The binder covers a patch of a GNAT family acetyltransferase from Bacillales, made up of a helix, the loop that follows it, and nearby strands. Two binder helices, the second and third, lie across this surface.

Target sequence: MITINQVTDPQEIELLFEAYRAFYDQVPTEAARQFLHDRITQGESVALVMKDSGMPIGFVQLYPVFSSLQCQKAFILNDMYMTAAYRNKGLGEQLLQEVFRFAKAQGACYVTLETMPTNAPAKALYKKVGMVADMMQHYTKTL

Starting binder: DKFEELYEEFKEFGKKELEENGKTYAEVVEMAVEIFLKFQSPENEKLLIEIFEKFVEWLKEQK

In silico complex, binder last:
Amino acid sequence: MITINQVTDPQEIELLFEAYRAFYDQVPTEAARQFLHDRITQGESVALVMKDSGMPIGFVQLYPVFSSLQCQKAFILNDMYMTAAYRNKGLGEQLLQEVFRFAKAQGACYVTLETMPTNAPAKALYKKVGMVADMMQHYTKTL
Amino acid sequence: DKFEELYEEFKEFGKKELEENGKTYAEVVEMAVEIFLKFQSPENEKLLIEIFEKFVEWLKEQK
């Protein structure tokens, strides 16, 4: 039975978070565990966990932001991860649809994300669920 | 002890996946996470997390 719920105990997704970070060549650290814990317990992120019969199989982490033009909340979908055994089964789409339902219920006016231009599978999924690429340019200053 | 036995089993698993099956670091971590999530319980959670962290640190160094 597939369920998707908001994470209240960061331990529920610690292993999934580290599997996600491993794809970016990171190793488990106390700083990473503390980061995840603090973001969730301090209300600075909202995480959802997908489970199969109680077993965590995927998660998303959303960061709240605000639209000054709409005068409403919005979310950045910053992290999304699914274990290999559960990929290519329509579960990524299901997880995204729940993100959109959750965000709307929270009063958000949009959900936005970034992906590499070369990530064709991700772009196909986002397009399938009704997201559109925008024209915004991003500028970064390293500090 | 139980920690050391499990840790050694994971090291053998990781070495096999890296060397024989051509898996990447990230793929082996993913496989290990799937195993840990399947067997995790309130009674063994702390032990399993400790093994996982030590195993992944060791695995990263095998490159």
């Amino acid at each position: 039975m597939i369920t998707i719920n908001q994470v209240t105990d960061p331990q529920e997704i610690e292993l999934l978070f580290e599997a996600y970070r491993a794809f970016y060549d990171q190793v488990p650290t106390e700083a990473a565990r503390q980061f995840l814990h603090d973001r969730i317990t301090q209300g600075e992120s909202v995480a959802l966990v997908m489970k199969d019969s109680g077993m965590p199989i995927g998660f998303v982490q959303l960061y709240p932001v605000f639209s000054s033009l709409q005068c409403q909340k919005a979310f950045i979908l910053n992290d999304m991860y699914m274990t290999a055994a559960y990929r290519n089964k329509g579960l990524g789409e299901q997880l995204l649809q729940e993100v959109f339902r959750f965000a709307k219920a929270q009063g958000a006016c949009y959900v936005t994300l970034e992906t590499m231009p070369t990530n064709a599978p991700a772009k196909a999924l986002y397009k399938k669920v009704g997201m559109v690429a925008d024209m915004m340019q991003h500028y970064t200053k390293t500090l | 002890d139980k920690f050391e036995e499990l840790y050694e089993e994971f090291k053998e698993f990781g070495k096999k996946e890296l060397e024989e099956n051509g898996k990447t670091y990230a793929e082996v971590v993913e496989m290990a996470v799937e195993i840990f999530l399947k067997f995790q319980s309130p009674e063994n959670e702390k032990l399993l997390i400790e093994i996982f962290e030590k195993f992944v640190e060791w695995l990263k160094e095998q490159k």

All structures and outcomes here come from computation, and no affinity has been measured. Each variant is built on the template, the best design so far, and compared with it. Edits are always to the binder.

## Variant 1: E30D

E30 touches target F23 and A84, hydrogen-bonds to Y81 and forms a salt bridge with R87. What does the shorter acid of E30D do?

Prediction: The variant binds more tightly and becomes the template. D30 keeps both polar links, and binder V29 gains contact with target A19. A shorter side chain may let the helix sit closer.

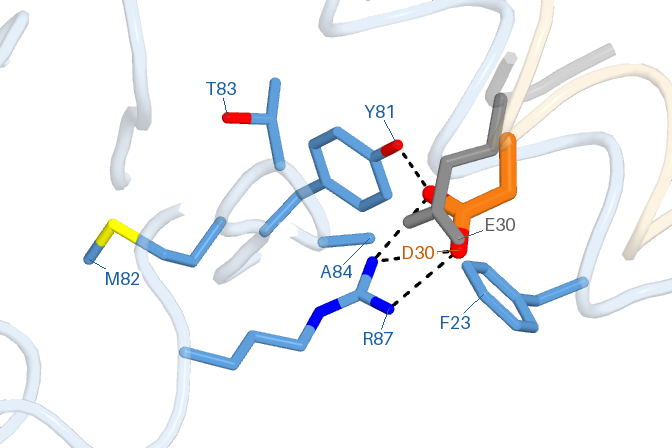
E30D (old side chain gray, new orange) is shown with target F23, Y81 and R87 (blue). In every panel, a dashed line is a polar contact in that particular model; a bond that most other predictions lack is treated as absent in the text.

## Variant 2: I49H, K60Y

I49 lies against target Q11, E14 and L15, while K60 pairs with target D25 and touches V27. How do I49H and K60Y compare?

Prediction: Binding is about the same, and the template stays. H49 hydrogen-bonds to target E14 and Y60 to the backbone of A22. These gains may offset losing the salt bridge and several contacts of binder Y25.

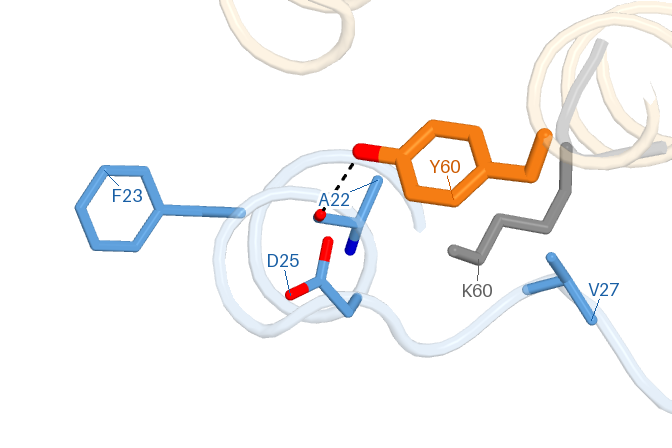
K60Y is shown with target A22, D25 and V27.

## Variant 3: L37K

L37 nestles among target L15, L16, M55 and P56. What happens with L37K?

Prediction: Binding is far less likely, and the model finds no reliable placement for the binder. This greasy pocket probably cannot compensate for burying a charge.

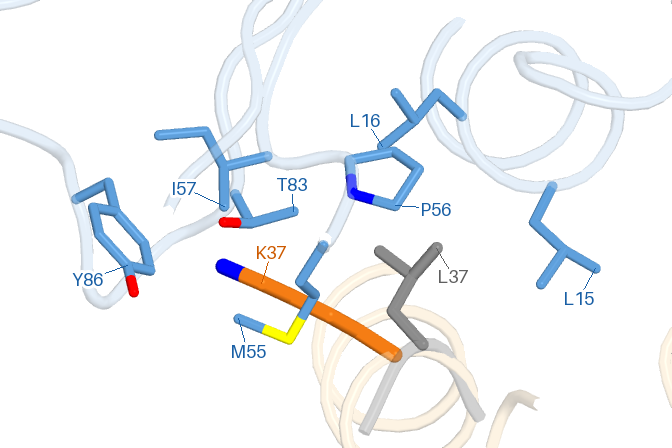
L37K, overlaid on the template's pose, is shown with target L15, L16, M55 and P56.

## Variant 4: E34L, E57D

E34 rests on target A85, and E57 grazes target P28. What comes of E34L with E57D?

Prediction: The pair binds more weakly. L34 touches target T83 instead, D57 stays peripheral, and binder V33 loses target A19. The start of the target helix at A84 and A85 may suit an acid better, though either edit could be responsible.

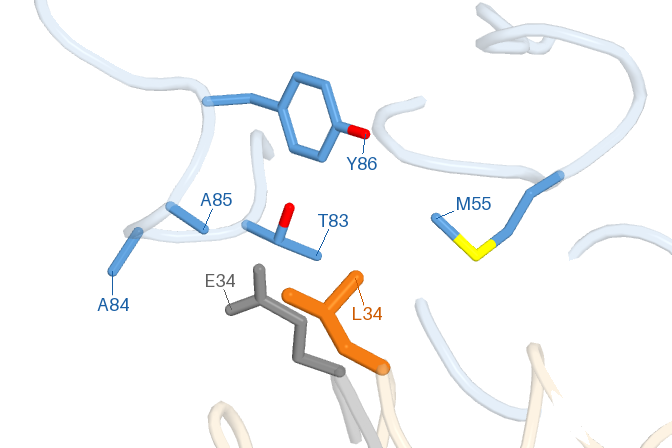
E34L is shown with target T83, A84 and A85.

## Variant 5: E45Q, K46E

E45 sits near another acid, target D9, and K46 has no steady partner. How do E45Q and K46E fare?

Prediction: The calculation favors them, and both enter the template. Q45 lies against target Q11, which E46 only brushes. Relief of the repulsion with D9 is a plausible reason, although the edits are not tested separately.

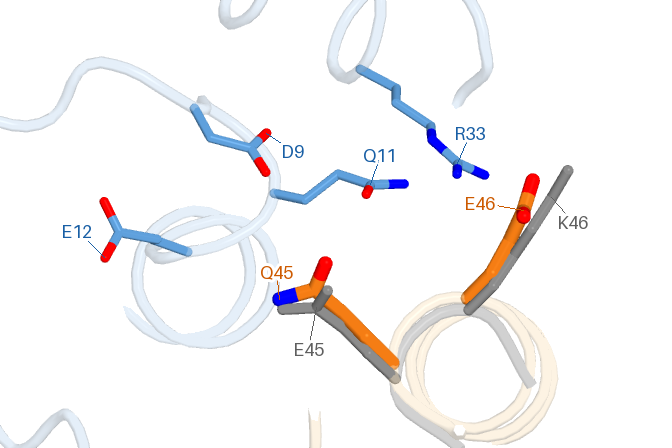
E45Q and K46E are shown with target D9, Q11 and E12.

## Variant 6: A26Y, Q45R

A26 touches target F23, and Q45 touches target Q11. What follows from A26Y and Q45R?

Prediction: This variant binds worse. Both contacts survive and Y26 adds a hydrogen bond to target D25, but binder Y25 loses its bond to the backbone of target Q26. The added ring may displace its neighbour.

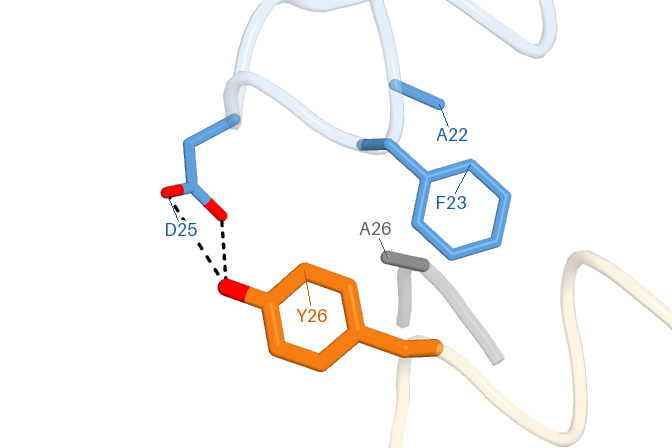
A26Y is shown with target A22, F23 and D25.

## Variant 7: F36V, E57D

F36 makes only glancing contact with target L15, as E57 does with P28. What is the effect of F36V with E57D?

Prediction: Binding is much weaker, even though V36 now rests on target L15. E57D also appears in the milder loss of variant 4, which casts suspicion on F36V. The large ring may support the binder's own fold.

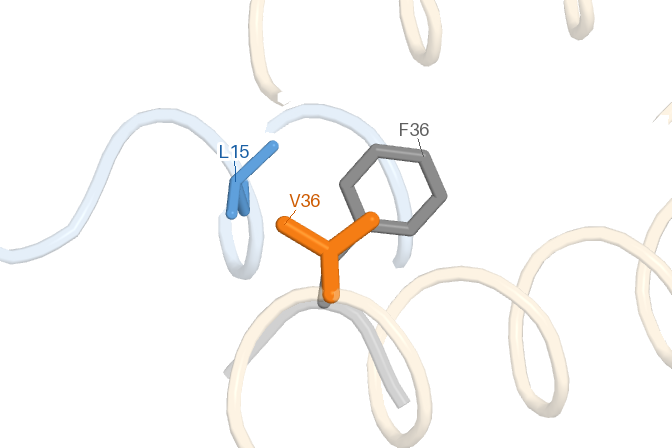
F36V is shown with target L15.

## Variant 8: Y25Q, V33E

Y25 lies on target A22 and D25 and hydrogen-bonds to the backbone of Q26. V33 covers target L15 and A19. How does the interface respond to Y25Q and V33E?

Prediction: The variant is far less likely to bind, with no dependable bound arrangement. Removing the ring and putting an acid against a nonpolar surface could each be costly.

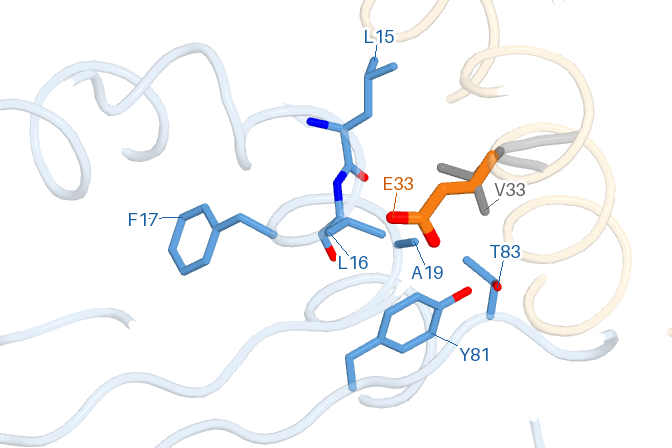
V33E, overlaid on the template's pose, is shown with target L15, L16 and A19.

## Variant 9: I49S, E53R

I49 contacts target Q11, E14 and L15. E53 touches target P28 and two like charges, E14 and E18. Where do I49S and E53R lead?

Prediction: They are disfavored. S49 hardly reaches target L15, and R53 touches only P28, forming no salt bridge. Lost packing may outweigh any relief from repulsion.

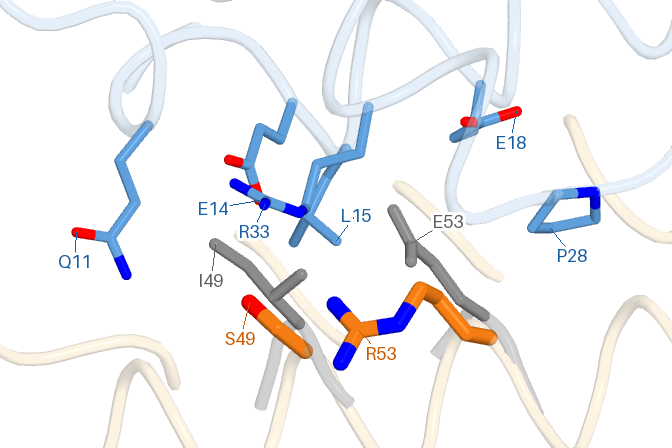
E53R and I49S are shown with target Q11, E14, L15, E18 and P28.

## Variant 10: F36K, E53Y

F36 skims target L15, while E53 sits by target E14, E18 and P28. What about F36K with E53Y?

Prediction: The chance of binding falls sharply, and the model cannot settle on a complex. Lysine at 36 may disturb the binder's core, but the tyrosine could also contribute.

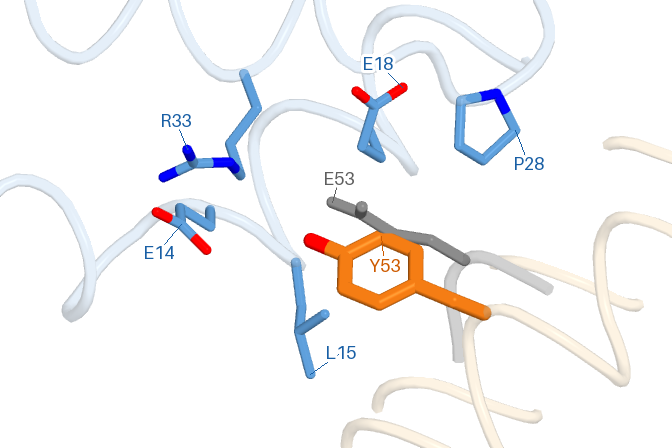
E53Y is shown with target E14, E18 and P28.

## Variant 11: V56L, E57I

V56 rests on target P28, which E57 just reaches. What changes with V56L and E57I?

Prediction: The variant binds better, and both edits are carried forward. L56 spans target E18 and P28, while I57 lightly touches V27 and P28. More nonpolar cover over this loop probably helps, and one less acid near an acidic surface may too.

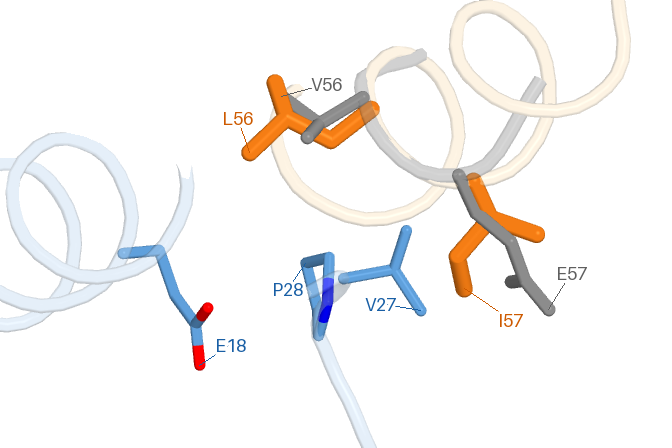
V56L and E57I are shown with target E18, V27 and P28.

## Variant 12: F36L, I49L

F36 grazes target L15, and I49 now lies on target Q11 and E14. How do F36L and I49L perform?

Prediction: Binding is weaker. L36 meets target L15, L49 trades Q11 for R33, and binder Y25 loses its hold on target D25 and Q26. That distant change suggests the whole binder shifts.

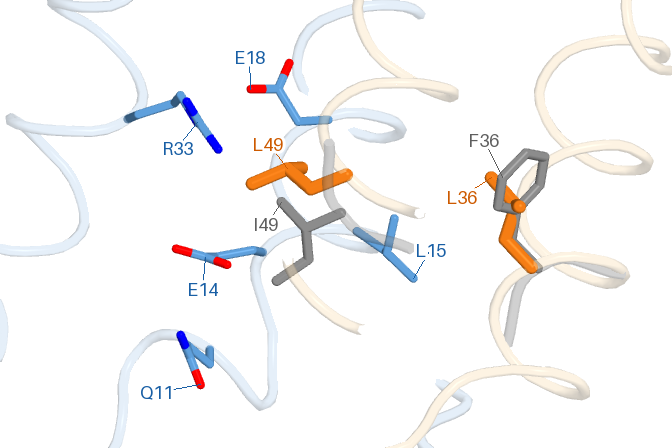
I49L and F36L are shown with target Q11, E14, L15 and R33.

## Variant 13: E34G, I49L

E34 touches target T83 and hydrogen-bonds to the backbone of A85, while I49 contacts target Q11 and E14. What do E34G and I49L do?

Prediction: The calculation disfavors the pair. G34 has no lasting contact, and L49 keeps only target E14. Glycine gives up the hydrogen bond and may also loosen the helix.

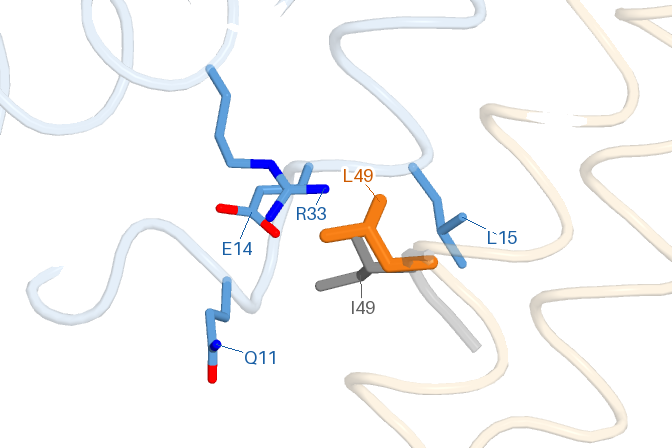
I49L is shown with target Q11, E14 and L15.

## Variant 14: V29A, Q40R

V29 sits on target A19 and A22. Q40, in a loop, brushes target Q11, L15 and P56. How do V29A and Q40R compare?

Prediction: Binding is essentially unchanged, so neither edit is kept. A29 barely reaches the target alanines, but R40 rests on P56 and binder Q45 gains hydrogen bonds to target D9 and Q11. Losses and gains may cancel.

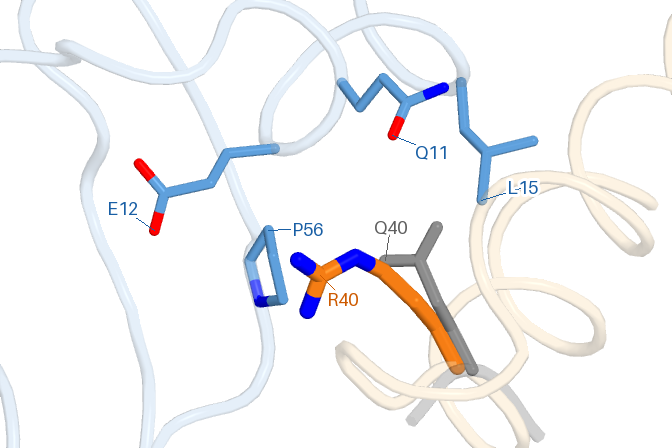
Q40R is shown with target Q11, L15 and P56.

## Variant 15: V29M, L48Q

V29 covers target A19 and A22, and L48 lightly touches target L15. What results from V29M with L48Q?

Prediction: The variant binds much worse. M29 only grazes target A19, Q48 has no steady partner, and binder Y25 loses contacts with target A22, D25 and Q26. Methionine may fit poorly here, or glutamine may weaken the binder's internal packing.

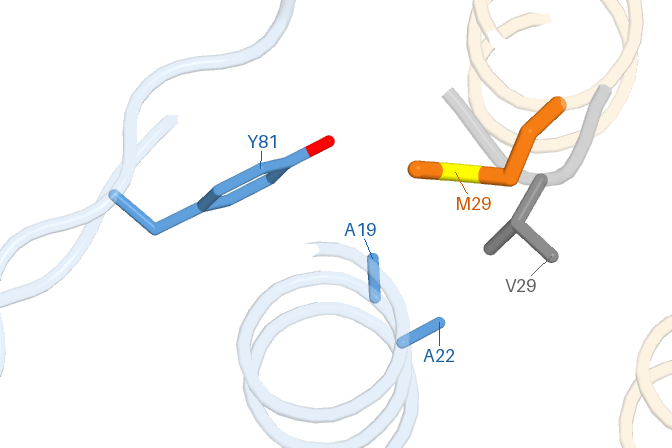
V29M is shown with target A19 and A22.

## Variant 16: V33L, F36L

V33 lies against target L15 and A19, with F36 at the edge of L15. What happens with V33L and F36L?

Prediction: Binding is weaker, although L33 additionally reaches target L16, Y81 and T83, and L36 meets L15. Binder Y25 again loses target D25 and Q26. Variant 12 shares F36L and this pattern, so V33L need not be the cause.

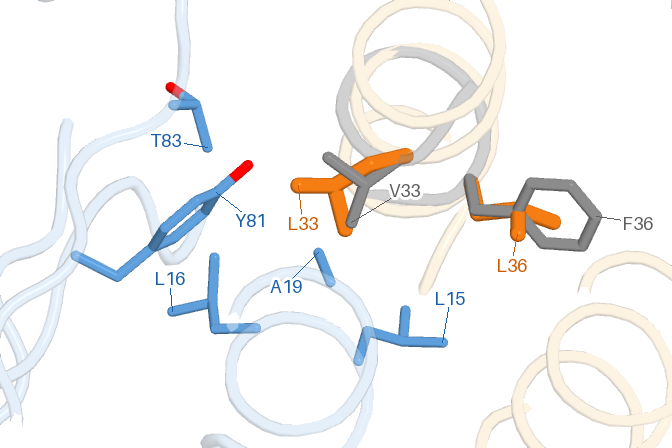
V33L and F36L are shown with target L15, L16, A19, Y81 and T83.

## Variant 17: A26L

A26 sits against target F23. What does A26L do on its own?

Prediction: It is strongly disfavored. L26 still touches target F23, but binder Y25 loses contacts with target A22, D25 and Q26. As with tyrosine at 26, extra bulk seems to push this end of the helix out of place.

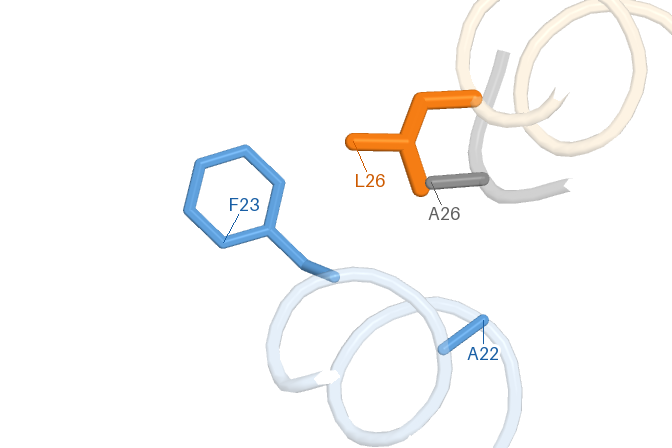
A26L is shown with target A22 and F23.

## What this target wants

The best design is variant 11, which carries E30D, E45Q, K46E, V56L and E57I. It is predicted to bind far better than the starting binder, with a confidently modelled interface.

Final binder: DKFEELYEEFKEFGKKELEENGKTYAEVVDMAVEIFLKFQSPENQELLIEIFEKFLIWLKEQK

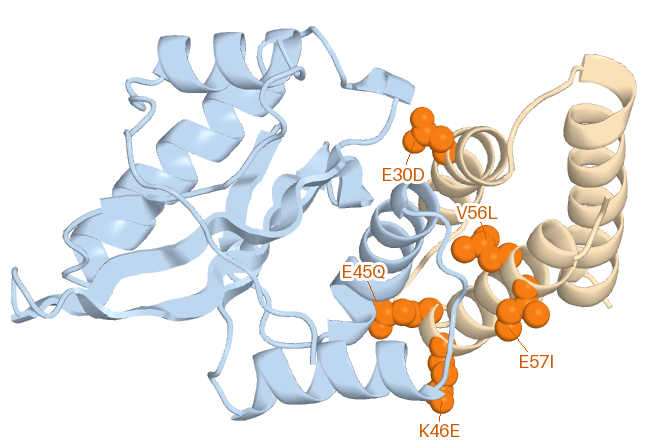
The final complex shows the target in pale blue, the binder in pale orange and the changed side chains as orange spheres.

The predictions favor a nonpolar centre, with binder V29 and V33 over target L15, A19 and A22, and L37 in the pocket of target L15, L16, M55 and P56. Around it, they favor a short acid at 30 for target Y81 and R87, glutamate at 34 for the backbone of target A85, and a small residue at 26, beside the Y25 that holds target Q26.

On the third helix, they favor neutral Q45 near target D9, I49 against target Q11 and E14, and nonpolar side chains at 56 and 57 over target P28. These preferences come from paired edits and are less certain.

The calculation argues against charge at 37, bulk at 26 and, more tentatively, charge at 33. Every variant replacing F36 is also predicted to bind worse, so even a residue that scarcely meets the target may be worth keeping.